# Mutating an antibody Fv against the microcephalin BRCT domain

The target was the BRCT domain of human microcephalin: YRGTLFADQPAMFVSPASSPPVAKLCELVHLCGGRVSQVPRQASIVIGPYSGKKKATVKYLSEKWVLDSITQHKVCAPENYLL

The starting Fv (heavy chain H:, light chain L:, each numbered sequentially) was: VH: QVQLVQSGAEVKKPGSSVKVSCKASGGSFSDSTISWVRQAPGQGLEYLGYILIFVDYTRYNQKFKGRVTITADKSTSTAYMELSSLRSEDTAVYYCARLPLIIIGGHPEEYWGQGTMVTVSS VL: DVVMTQSPLSLPVTLGQPASISCRSSQSLLDSNGYNSLYWFQQRPGQSPRRLIYKASNRDSGVPDRFSGSGSGTDFTLKISRVEAEDVGVYYCMQGLYYPTTFGQGTKLEIK

Backbone model:
């Protein structure tokens, strides 16, 4: 059984440099109904450190956005987690 | 069936530290958040912080910044809360509460430990 | 921190009569999904707290239907339609929208 917390969210790319480690963070996103993109160009949300060129149409968020949303059982406002 | 069993009562001197344990049985330990709440005698509830066990992510009430440490040991299914630099005002019953990550039936079921009395006196 | 204010703080009630407890928050608790992140807890004498109501109006499993929650935004109410002897205890509201999680002062319900 998977949750629905992130079901309405666009695909996310999780940085390989994320803390917690990328594999665990992706598993949390999946468990909570989210989708993970394997490449940043297909994602509207990028989680964690990102050294590539940033696009104005993509949100670049701290890992805390995912973690706090899960622990609070609500999708936290992305504006508070911008990198 | 989920149960949380906390360590026994403690009497501590001011300036020392206390570490309260919260052992979970039943259900998956790693797939939960453990929160810590305290209640001074005759007073209301006060939130300390939590740990999201799967990724070892902690968050603390800033009121206790620098004095509270929350940890978990997955191998023993036990969470810990350590409070340092104890003062008489820290005399309270300390509770752990478990909230599973996966929502079943609309909202996660919440489970509470029995409480641990910590008395700080000279 | 979000301040949660309960009223009354002491609530003597005749057995079988209704009871009503008010909780106000210093900020709106309505989240971006349209849910109010407001929770009610009961603490019977000598026991751990027990959640009664989640997201303002939903009863937890095993909570009698005489308990109901209502309200939105900043103003919330817990009602007990007919108070029973087992309802004696302290009731707390809690907000879960803003960190840190905060509780009201508590309302002590007694049978008079």
């Amino acid at each position: 059984y998977r949750g629905t917390l992130f079901a309405d969210q666009p695909a996310m790319f999780v940085s390989p440099a994320s803390s917690p480690p990328v594999a665990k963070l992706c598993e949390l996103v999946h468990l909570c109904g989210g989708r993970v993109s394997q490449v940043p160009r297909q994602a509207s949300i990028v989680i964690g450190p990102y050294s590539g060129k940033k696009k104005a149409t993509v949100k670049y968020l701290s890992e805390k956005w995912v973690l706090d949303s899960i622990t609070q059982h609500k999708v936290c406002a992305p504006e508070n987690y911008l990198l | 069936q989920v149960q949380l069993v906390q360590s026994g009562a403690e009497v501590k001197k001011p300036g020392s530290s206390v570490k309260v344990s919260c052992k979970a049985s039943g259900g998956s330990f790693s797939d939960s958040t453990i929160s810590w709440v305290r209640q001074a005698p005759g007073q209301g509830l006060e939130y300390l912080g939590y740990i999201l066990i799967f990724v070892d992510y902690t968050r603390y009430n800033q009121k206790f910044k620098g004095r509270v440490t929350i940890t978990a040991d997955k191998s023993t299914s036990t969470a810990y809360m350590e409070l340092s630099s104890l003062r008489s005002e820290d005399t309270a019953v300390y509770y752990c509460a478990r909230l599973p990550l996966i929502i079943i039936g609309g909202h996660p079921e919440e489970y509470w430990g029995q409480g641990t009395m910590v008395t700080v006196s000279s | 921190d979000v301040v949660m204010t309960q009223s009354p703080l002491s609530l003597p009630v005749t057995l079988g009569q209704p009871a009503s407890i008010s909780c106000r928050s210093s900020q709106s608790l309505l989240d971006s999904n349209g849910y109010n992140s407001l929770y009610w807890f009961q603490q019977r004498p000598g026991q751990s707290p027990r959640r009664l109501i989640y997201k303002a109006s939903n009863r937890d499993s095993g909570v009698p239907d005489r308990f109901s929650g209502s309200g939105s935004g900043t103003d919330f109410t817990l009602k007990i339609s007919r108070v029973e002897a087992e309802d004696v205890g302290v009731y707390y509201c809690m907000q879960g929208l803003y960190y840190p999680t905060t509780f009201g002062q508590g309302t002590k319900l007694e049978i008079k």

All structures were computed, and each change in binding reflects how a structure prediction model rated the interface, not a measurement.

## The heavy-chain loops and CDR-L3

Step 1 set H:T33N against the starting design, the first template, and the predicted binding advantage went to the template by a wide margin. H:T33, in CDR-H1, had only grazed the target's T71, and with asparagine the model could not place the binder with confidence. So faint a contact did not explain so large a loss.

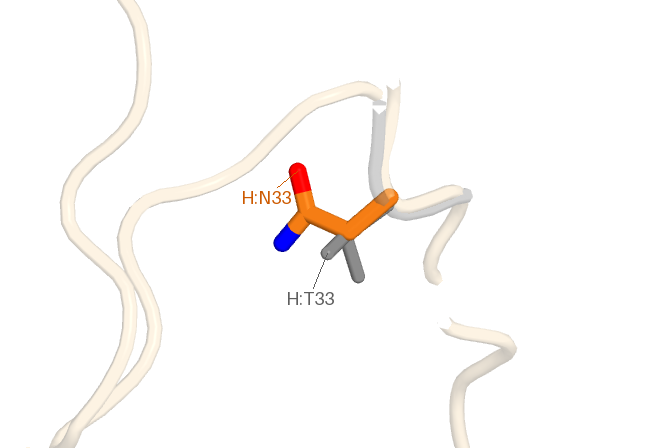
H:T33N, with the old binder laid onto the new pose, the old side chain gray and the new one orange; target residues, blue in close-ups, are too distant to appear here. Throughout, dashed lines are the polar contacts of just the one model drawn; some don't hold up in repeat predictions, and the text doesn't count them.

After H:I102V in step 2, the predicted affinity was about the same, and the template stayed. In CDR-H3, H:I102 had rested on target L31, whereas the shorter valine lay against target H73 and made a backbone hydrogen bond to it. The backbone of H:P100 also bonded to H73, suggesting that the loop had another, equally good way to sit.

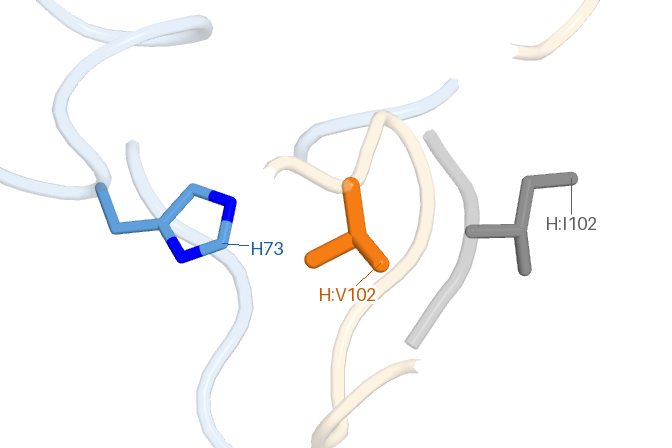
H:I102V beside target H73, with the old binder laid onto the new pose.

Step 3 examined L:L97Q, and the computed binding was roughly at parity with the template, which was kept. This CDR-L3 residue traded packing on target K74 for a hydrogen bond to it. CDR-H3 gained backbone bonds to H73 while H:L52, H:F54 and H:R59 lost some packing, so the changes may have cancelled.

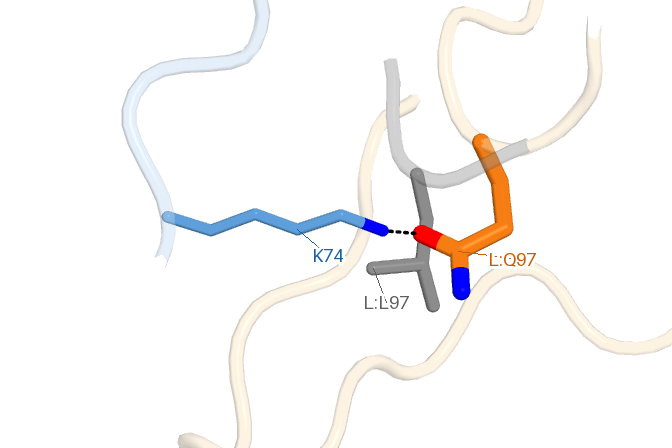
L:L97Q beside target K74.

Step 4 combined H:L101V, H:I102V, H:E110S and L:S32I, and the predicted consequence for complex formation was a large loss. H:L101 and H:I102 had lain against target I70 and L31, L:S32 had brushed V75, and H:E110 had no lasting contact. The variant gave no reliable pose and was dropped. H:I102V had been tolerated alone, but the blame could not be assigned to any one mutation.

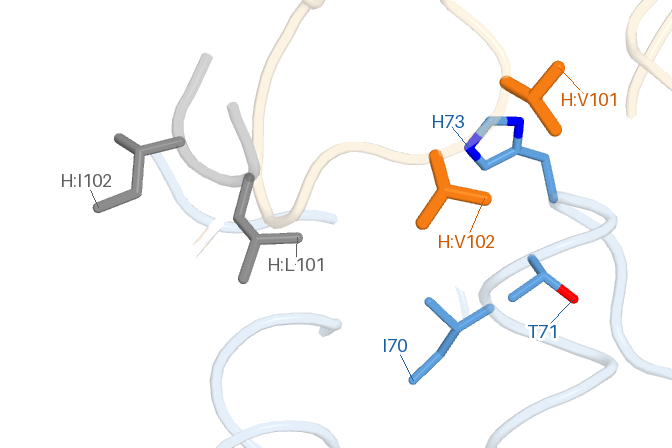
H:L101V and H:I102V with target I70, T71 and H73, the old binder laid onto the new pose.

## CDR-H2 and the helix around D68

With H:Y57F in step 5, modelled engagement of the target waned sharply, and the tyrosine was retained. H:Y57 had packed against target K64 and L67 and hydrogen-bonded to D68; with phenylalanine, no trustworthy pose emerged. Since the mutation removed only the hydroxyl, its bond to the D68 carboxylate was probably an important anchor.

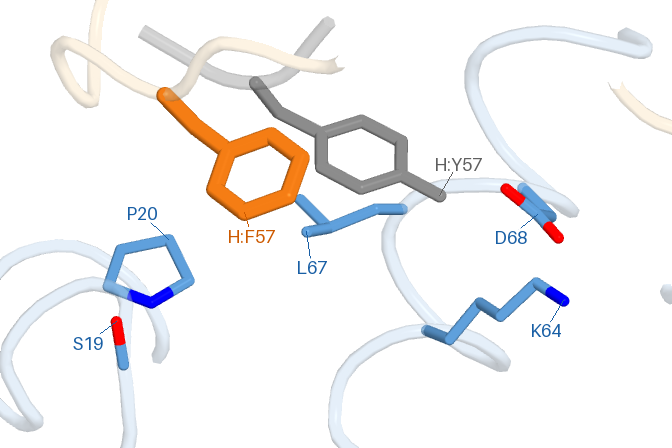
H:Y57F among target S19, P20, K64, L67 and D68.

## CDR-H3 and the light chain along the target's loops

Step 6 compared H:L99E, H:I102V, L:L30V and L:N33Q together with the template, and the variant had a slight predicted binding advantage. H:L99 had made no stable contact, whereas glutamate hydrogen-bonded to target H73. H:V102 only skimmed G3 and L31, and neither CDR-L1 position held the target before or after. The new polar bond was a plausible source of the gain, though this step did not isolate it. All four mutations entered the template.

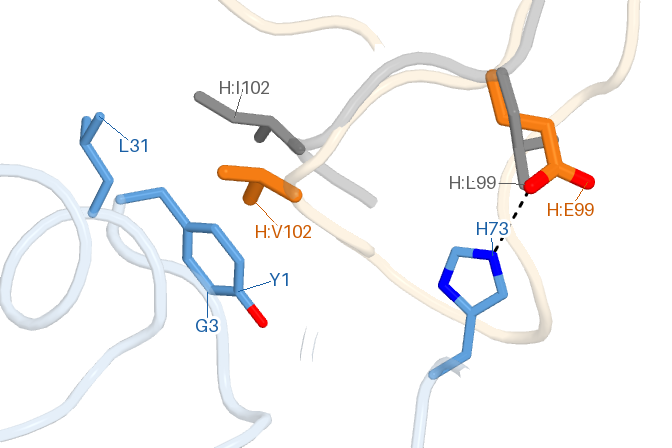
H:I102V and H:L99E with target Y1, G3, L31 and H73.

After H:I104T in step 7, the expected affinity was essentially the same, so isoleucine stayed. The smaller, more polar threonine gave up the packing on target Y1. Meanwhile H:E99 formed a salt bridge with R2, the H:P100 backbone bonded to R2, and H:Y50 bonded to D68, which may have made up the difference.

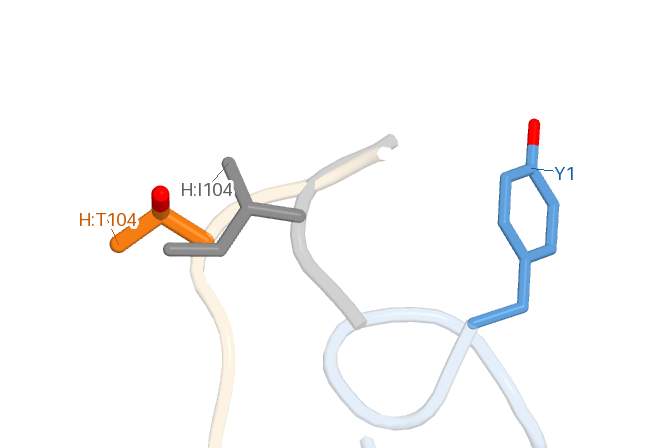
H:I104T near target Y1.

Step 8 examined L:L97Q on the current template, and the result was a gain in predicted binding that was carried forward. Where leucine had simply leaned on target K74, glutamine kept the packing and added hydrogen bonding through both side chain and backbone. L:Q33 also settled against V75. The same mutation had been neutral in step 3, so its value apparently depended on the surroundings created in step 6.

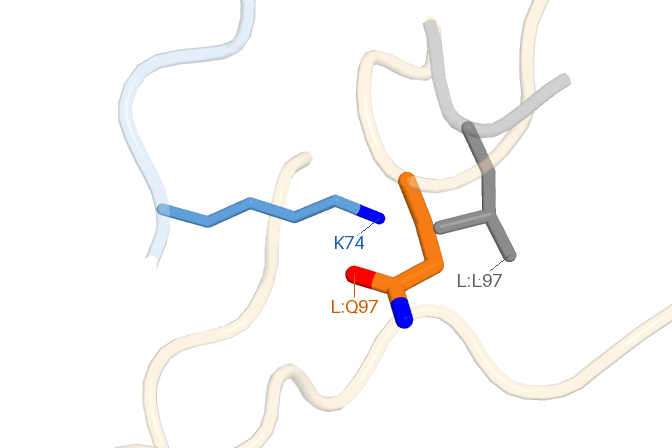
L:L97Q and target K74.

Step 9 introduced H:L101V, H:I103P and H:H107K, and the computed consequence for complex formation was a gain. H:V101 packed against target I70, which leucine had only grazed. Proline surrendered most of the contact of H:I103 with Y1 and R2, and H:K107 and H:P108 came off H73, but H:V102 now nestled against Y1, G3 and L31. Proline restricts the backbone and may have helped reshape the loop, although no mutation could be credited alone. All three were kept, which also showed that the valine pair from step 4 was acceptable in this setting.

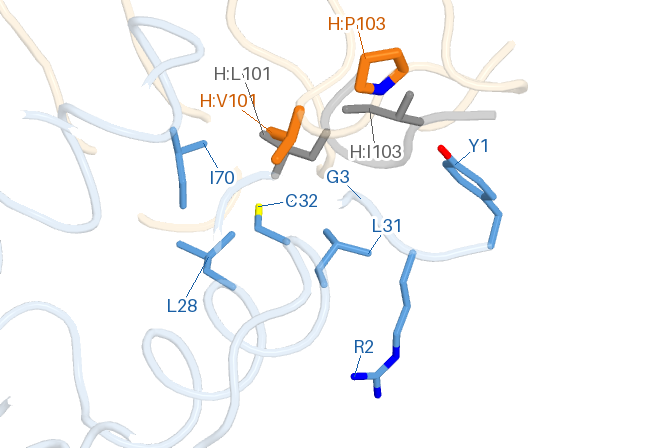
H:L101V and H:I103P with target Y1, R2, G3, L28, L31, C32 and I70.

With L:D31W in step 10, predicted engagement persisted almost unchanged, and the mutation was not adopted. The CDR-L1 aspartate had rested on target K74; tryptophan covered both H73 and K74 and bonded to the V75 backbone. However, L:S32 and L:K55 lost their hydrogen bonds to the backbone of V75 and H73, so the large ring seemed merely to exchange one set of contacts for another.

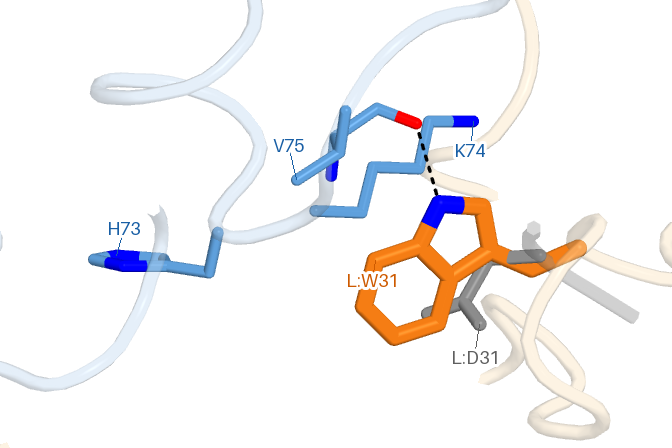
L:D31W alongside target H73, K74 and V75.

Step 11 set the reversion L:Q33N against the template, and predicted binding was about tied. The shorter amide scarcely reached target V75, on which glutamine had packed. CDR-H3 gained contact with Y1 and R2 and lost it with I70. Glutamine stayed, though its touch on V75 looked dispensable.

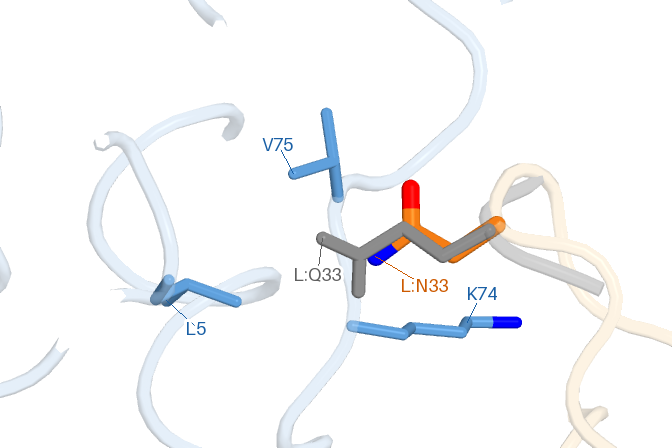
L:Q33N with target L5, K74 and V75.

After H:E99K, L:Q33N and L:Q97E in step 12, the modelled affinity was much the same, and the template stood. H:K99 bonded to the backbone of target T71, replacing the glutamate's bond to H73, and L:N33 again fell nearly out of reach of V75. L:E97 formed a salt bridge with K74 in place of glutamine's hydrogen bonds and packing. Pairing these charges brought no net benefit in this combination, though opposing effects could have been hidden.

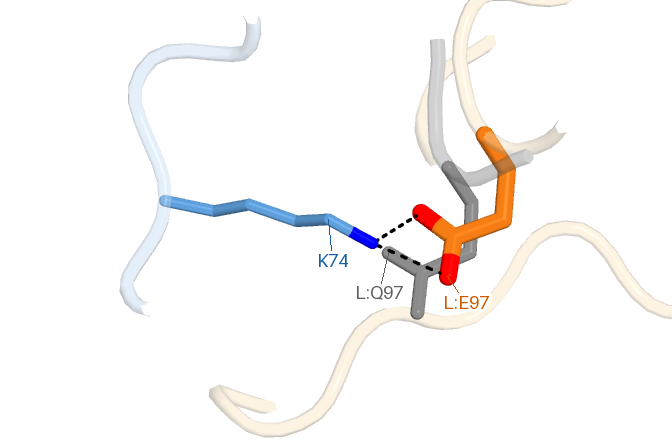
L:Q97E facing target K74.

Step 13 examined the reversion H:E99L alone, and the result was a large loss of predicted binding. Leucine still lay against target H73 but could not hydrogen-bond through its side chain, and new bonds from H:Y50, H:F54 and H:P100 did not compensate. Since lysine had been tolerated in step 12, the position seemed to need a hydrogen-bonding side chain more than a negative charge as such. Glutamate was retained.

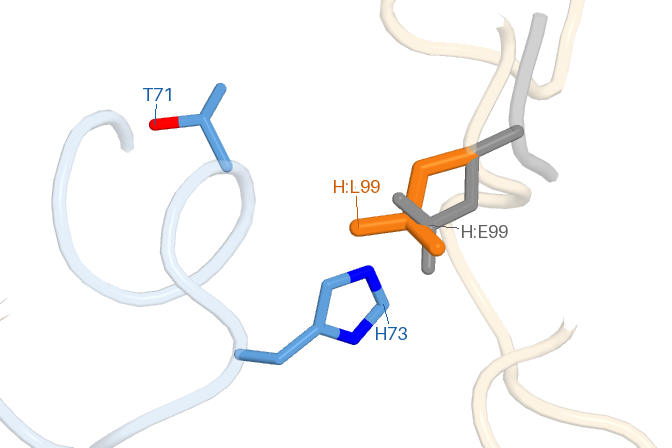
H:E99L with target T71 and H73.

Step 14 tried L:Q33W, and the expected consequence for complex formation was a loss, so glutamine remained. Tryptophan left target V75 for L5 and D8. The contacts of CDR-H3 shifted too: H:V101 moved from I70 to L31, and H:V102 left Y1 and G3 while picking up C32. Both smaller amides had been acceptable here, suggesting that the bulky ring disturbed how the binder sat.

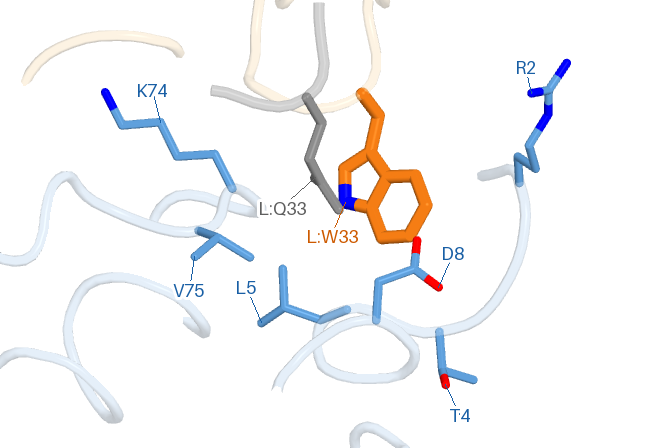
L:Q33W among target R2, T4, L5, D8, K74 and V75.

With the reversion H:V102I in step 15, computed engagement waned, and valine was kept. Isoleucine still met target G3 and L31 but exchanged Y1 for C32, while H:E99 gained a salt bridge with R2. These contacts did not clearly explain the loss. The two residues had tied in step 2, so the preference for valine probably arose from the mutations adopted since.

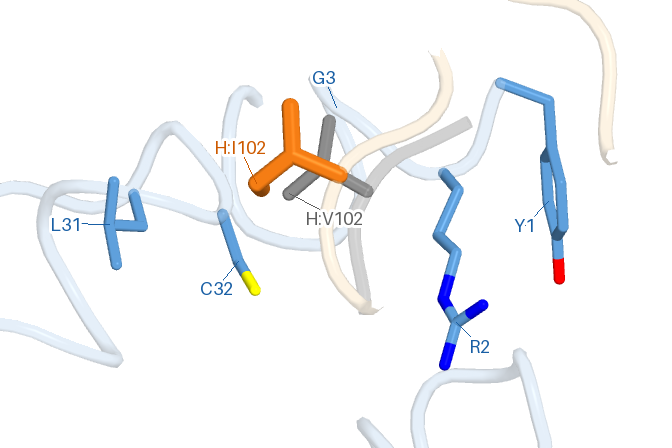
H:V102I with target Y1, R2, G3, L31 and C32.

## CDR-H1 and the edge of CDR-L3

Step 16 compared H:T33I with the template, and the predicted binding advantage went to the variant, which became the new template. Isoleucine packed against target T71, which threonine had hardly reached, although H:V101 lost I70 and H:V102 lost G3. Together with the result for asparagine in step 1, this suggested that the site suited a branched, nonpolar side chain, perhaps against the methyl group of T71.

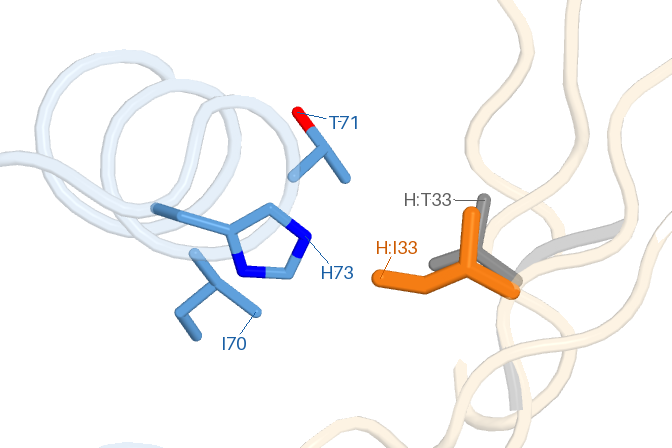
H:T33I with target I70, T71 and H73.

After L:Y98E in step 17, the predicted affinity was slightly higher, and the mutation was kept. Neither tyrosine nor glutamate made a persistent contact with the target, so the contacts left this small gain unexplained.

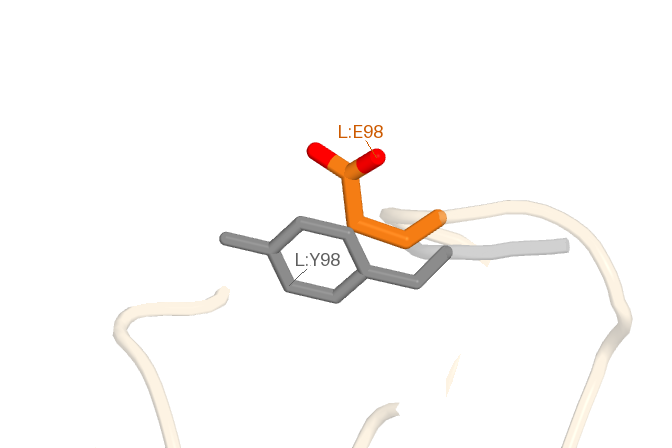
L:Y98E, with no target residue near enough to be drawn.

Step 18 examined H:D31L, and the result was a slight gain in modelled binding, also carried forward. The aspartate had found no steady partner, whereas leucine lay against the target's own L31. Replacing a charge with a nonpolar side chain probably extended the binder's cover of this hydrophobic helix face.

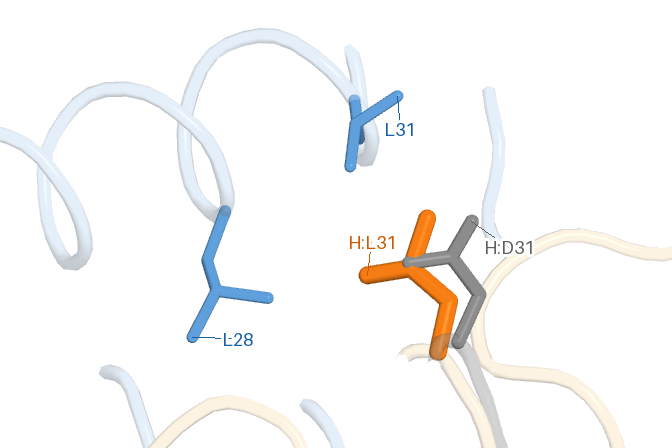
H:D31L beside target L28 and L31.

## CDR-H2 beside K64 and L67

Step 19 tried H:Y57E, and the predicted consequence for complex formation was a loss, so tyrosine stayed. Glutamate kept contact with target L67 but lost the packing on K64 and the bond to D68. H:Y50 also lost its bond to T71, and new light-chain contacts did not make up for it. Like phenylalanine, a charged glutamate cannot donate a side-chain hydrogen bond to D68, and it may also have been repelled by that carboxylate.

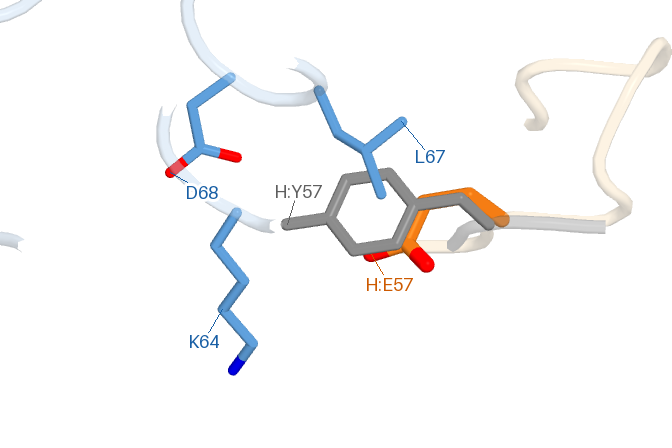
H:Y57E with target K64, L67 and D68.

## The whole interface

The best design was the template left by step 18, which had a confidently modelled interface and was predicted to bind far better than the start. It carried H:D31L, H:T33I, H:L99E, H:L101V, H:I102V, H:I103P, H:H107K, L:L30V, L:N33Q, L:L97Q and L:Y98E.

Its sequence was: VH: QVQLVQSGAEVKKPGSSVKVSCKASGGSFSLSIISWVRQAPGQGLEYLGYILIFVDYTRYNQKFKGRVTITADKSTSTAYMELSSLRSEDTAVYYCAREPVVPIGGKPEEYWGQGTMVTVSS VL: DVVMTQSPLSLPVTLGQPASISCRSSQSLVDSQGYNSLYWFQQRPGQSPRRLIYKASNRDSGVPDRFSGSGSGTDFTLKISRVEAEDVGVYYCMQGQEYPTTFGQGTKLEIK

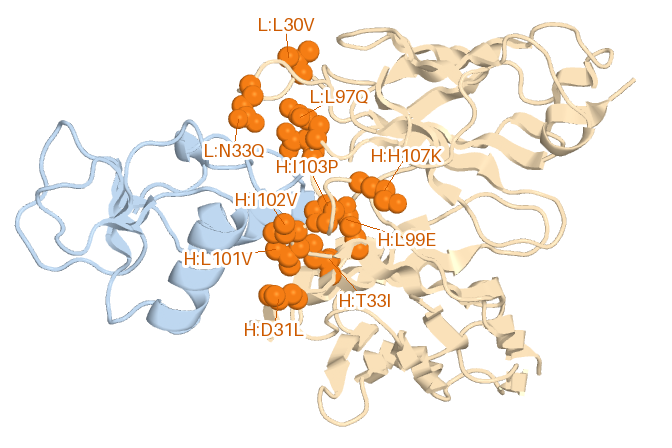
The final complex, with the target pale blue, the binder pale orange and the side chains that differ from the start shown as orange spheres.

On the target's helices, the predictions favored nonpolar packing secured by well-placed polar bonds. H:F54 and H:V55 covered the patch around K24 and L28, H:Y50 and H:L52 met T71, and H:R59 paired with D68, though none of these was varied. H:Y57 appeared to need both its ring and its hydroxyl. Aliphatic side chains were favored in CDR-H1, clearly for H:I33 against T71 and slightly for H:L31 against target L31.

Along the target's loops, the predictions favored hydrogen-bonding side chains. L:Q97 held K74, while L:S32 and L:K55 bonded to the neighboring target backbone. H:E99 bonded to H73 in earlier templates and formed a salt bridge with R2 in the final model. Nearby, the compact H:V102 suited target L31 once the surrounding residues had changed.

The predictions argued against phenylalanine or glutamate at H:57, asparagine at H:33, a return to leucine at H:99 or isoleucine at H:102, and tryptophan at L:33. Added bulk or a new salt bridge did not by itself promise better predicted binding, and a mutation that was neutral on one template could matter on another.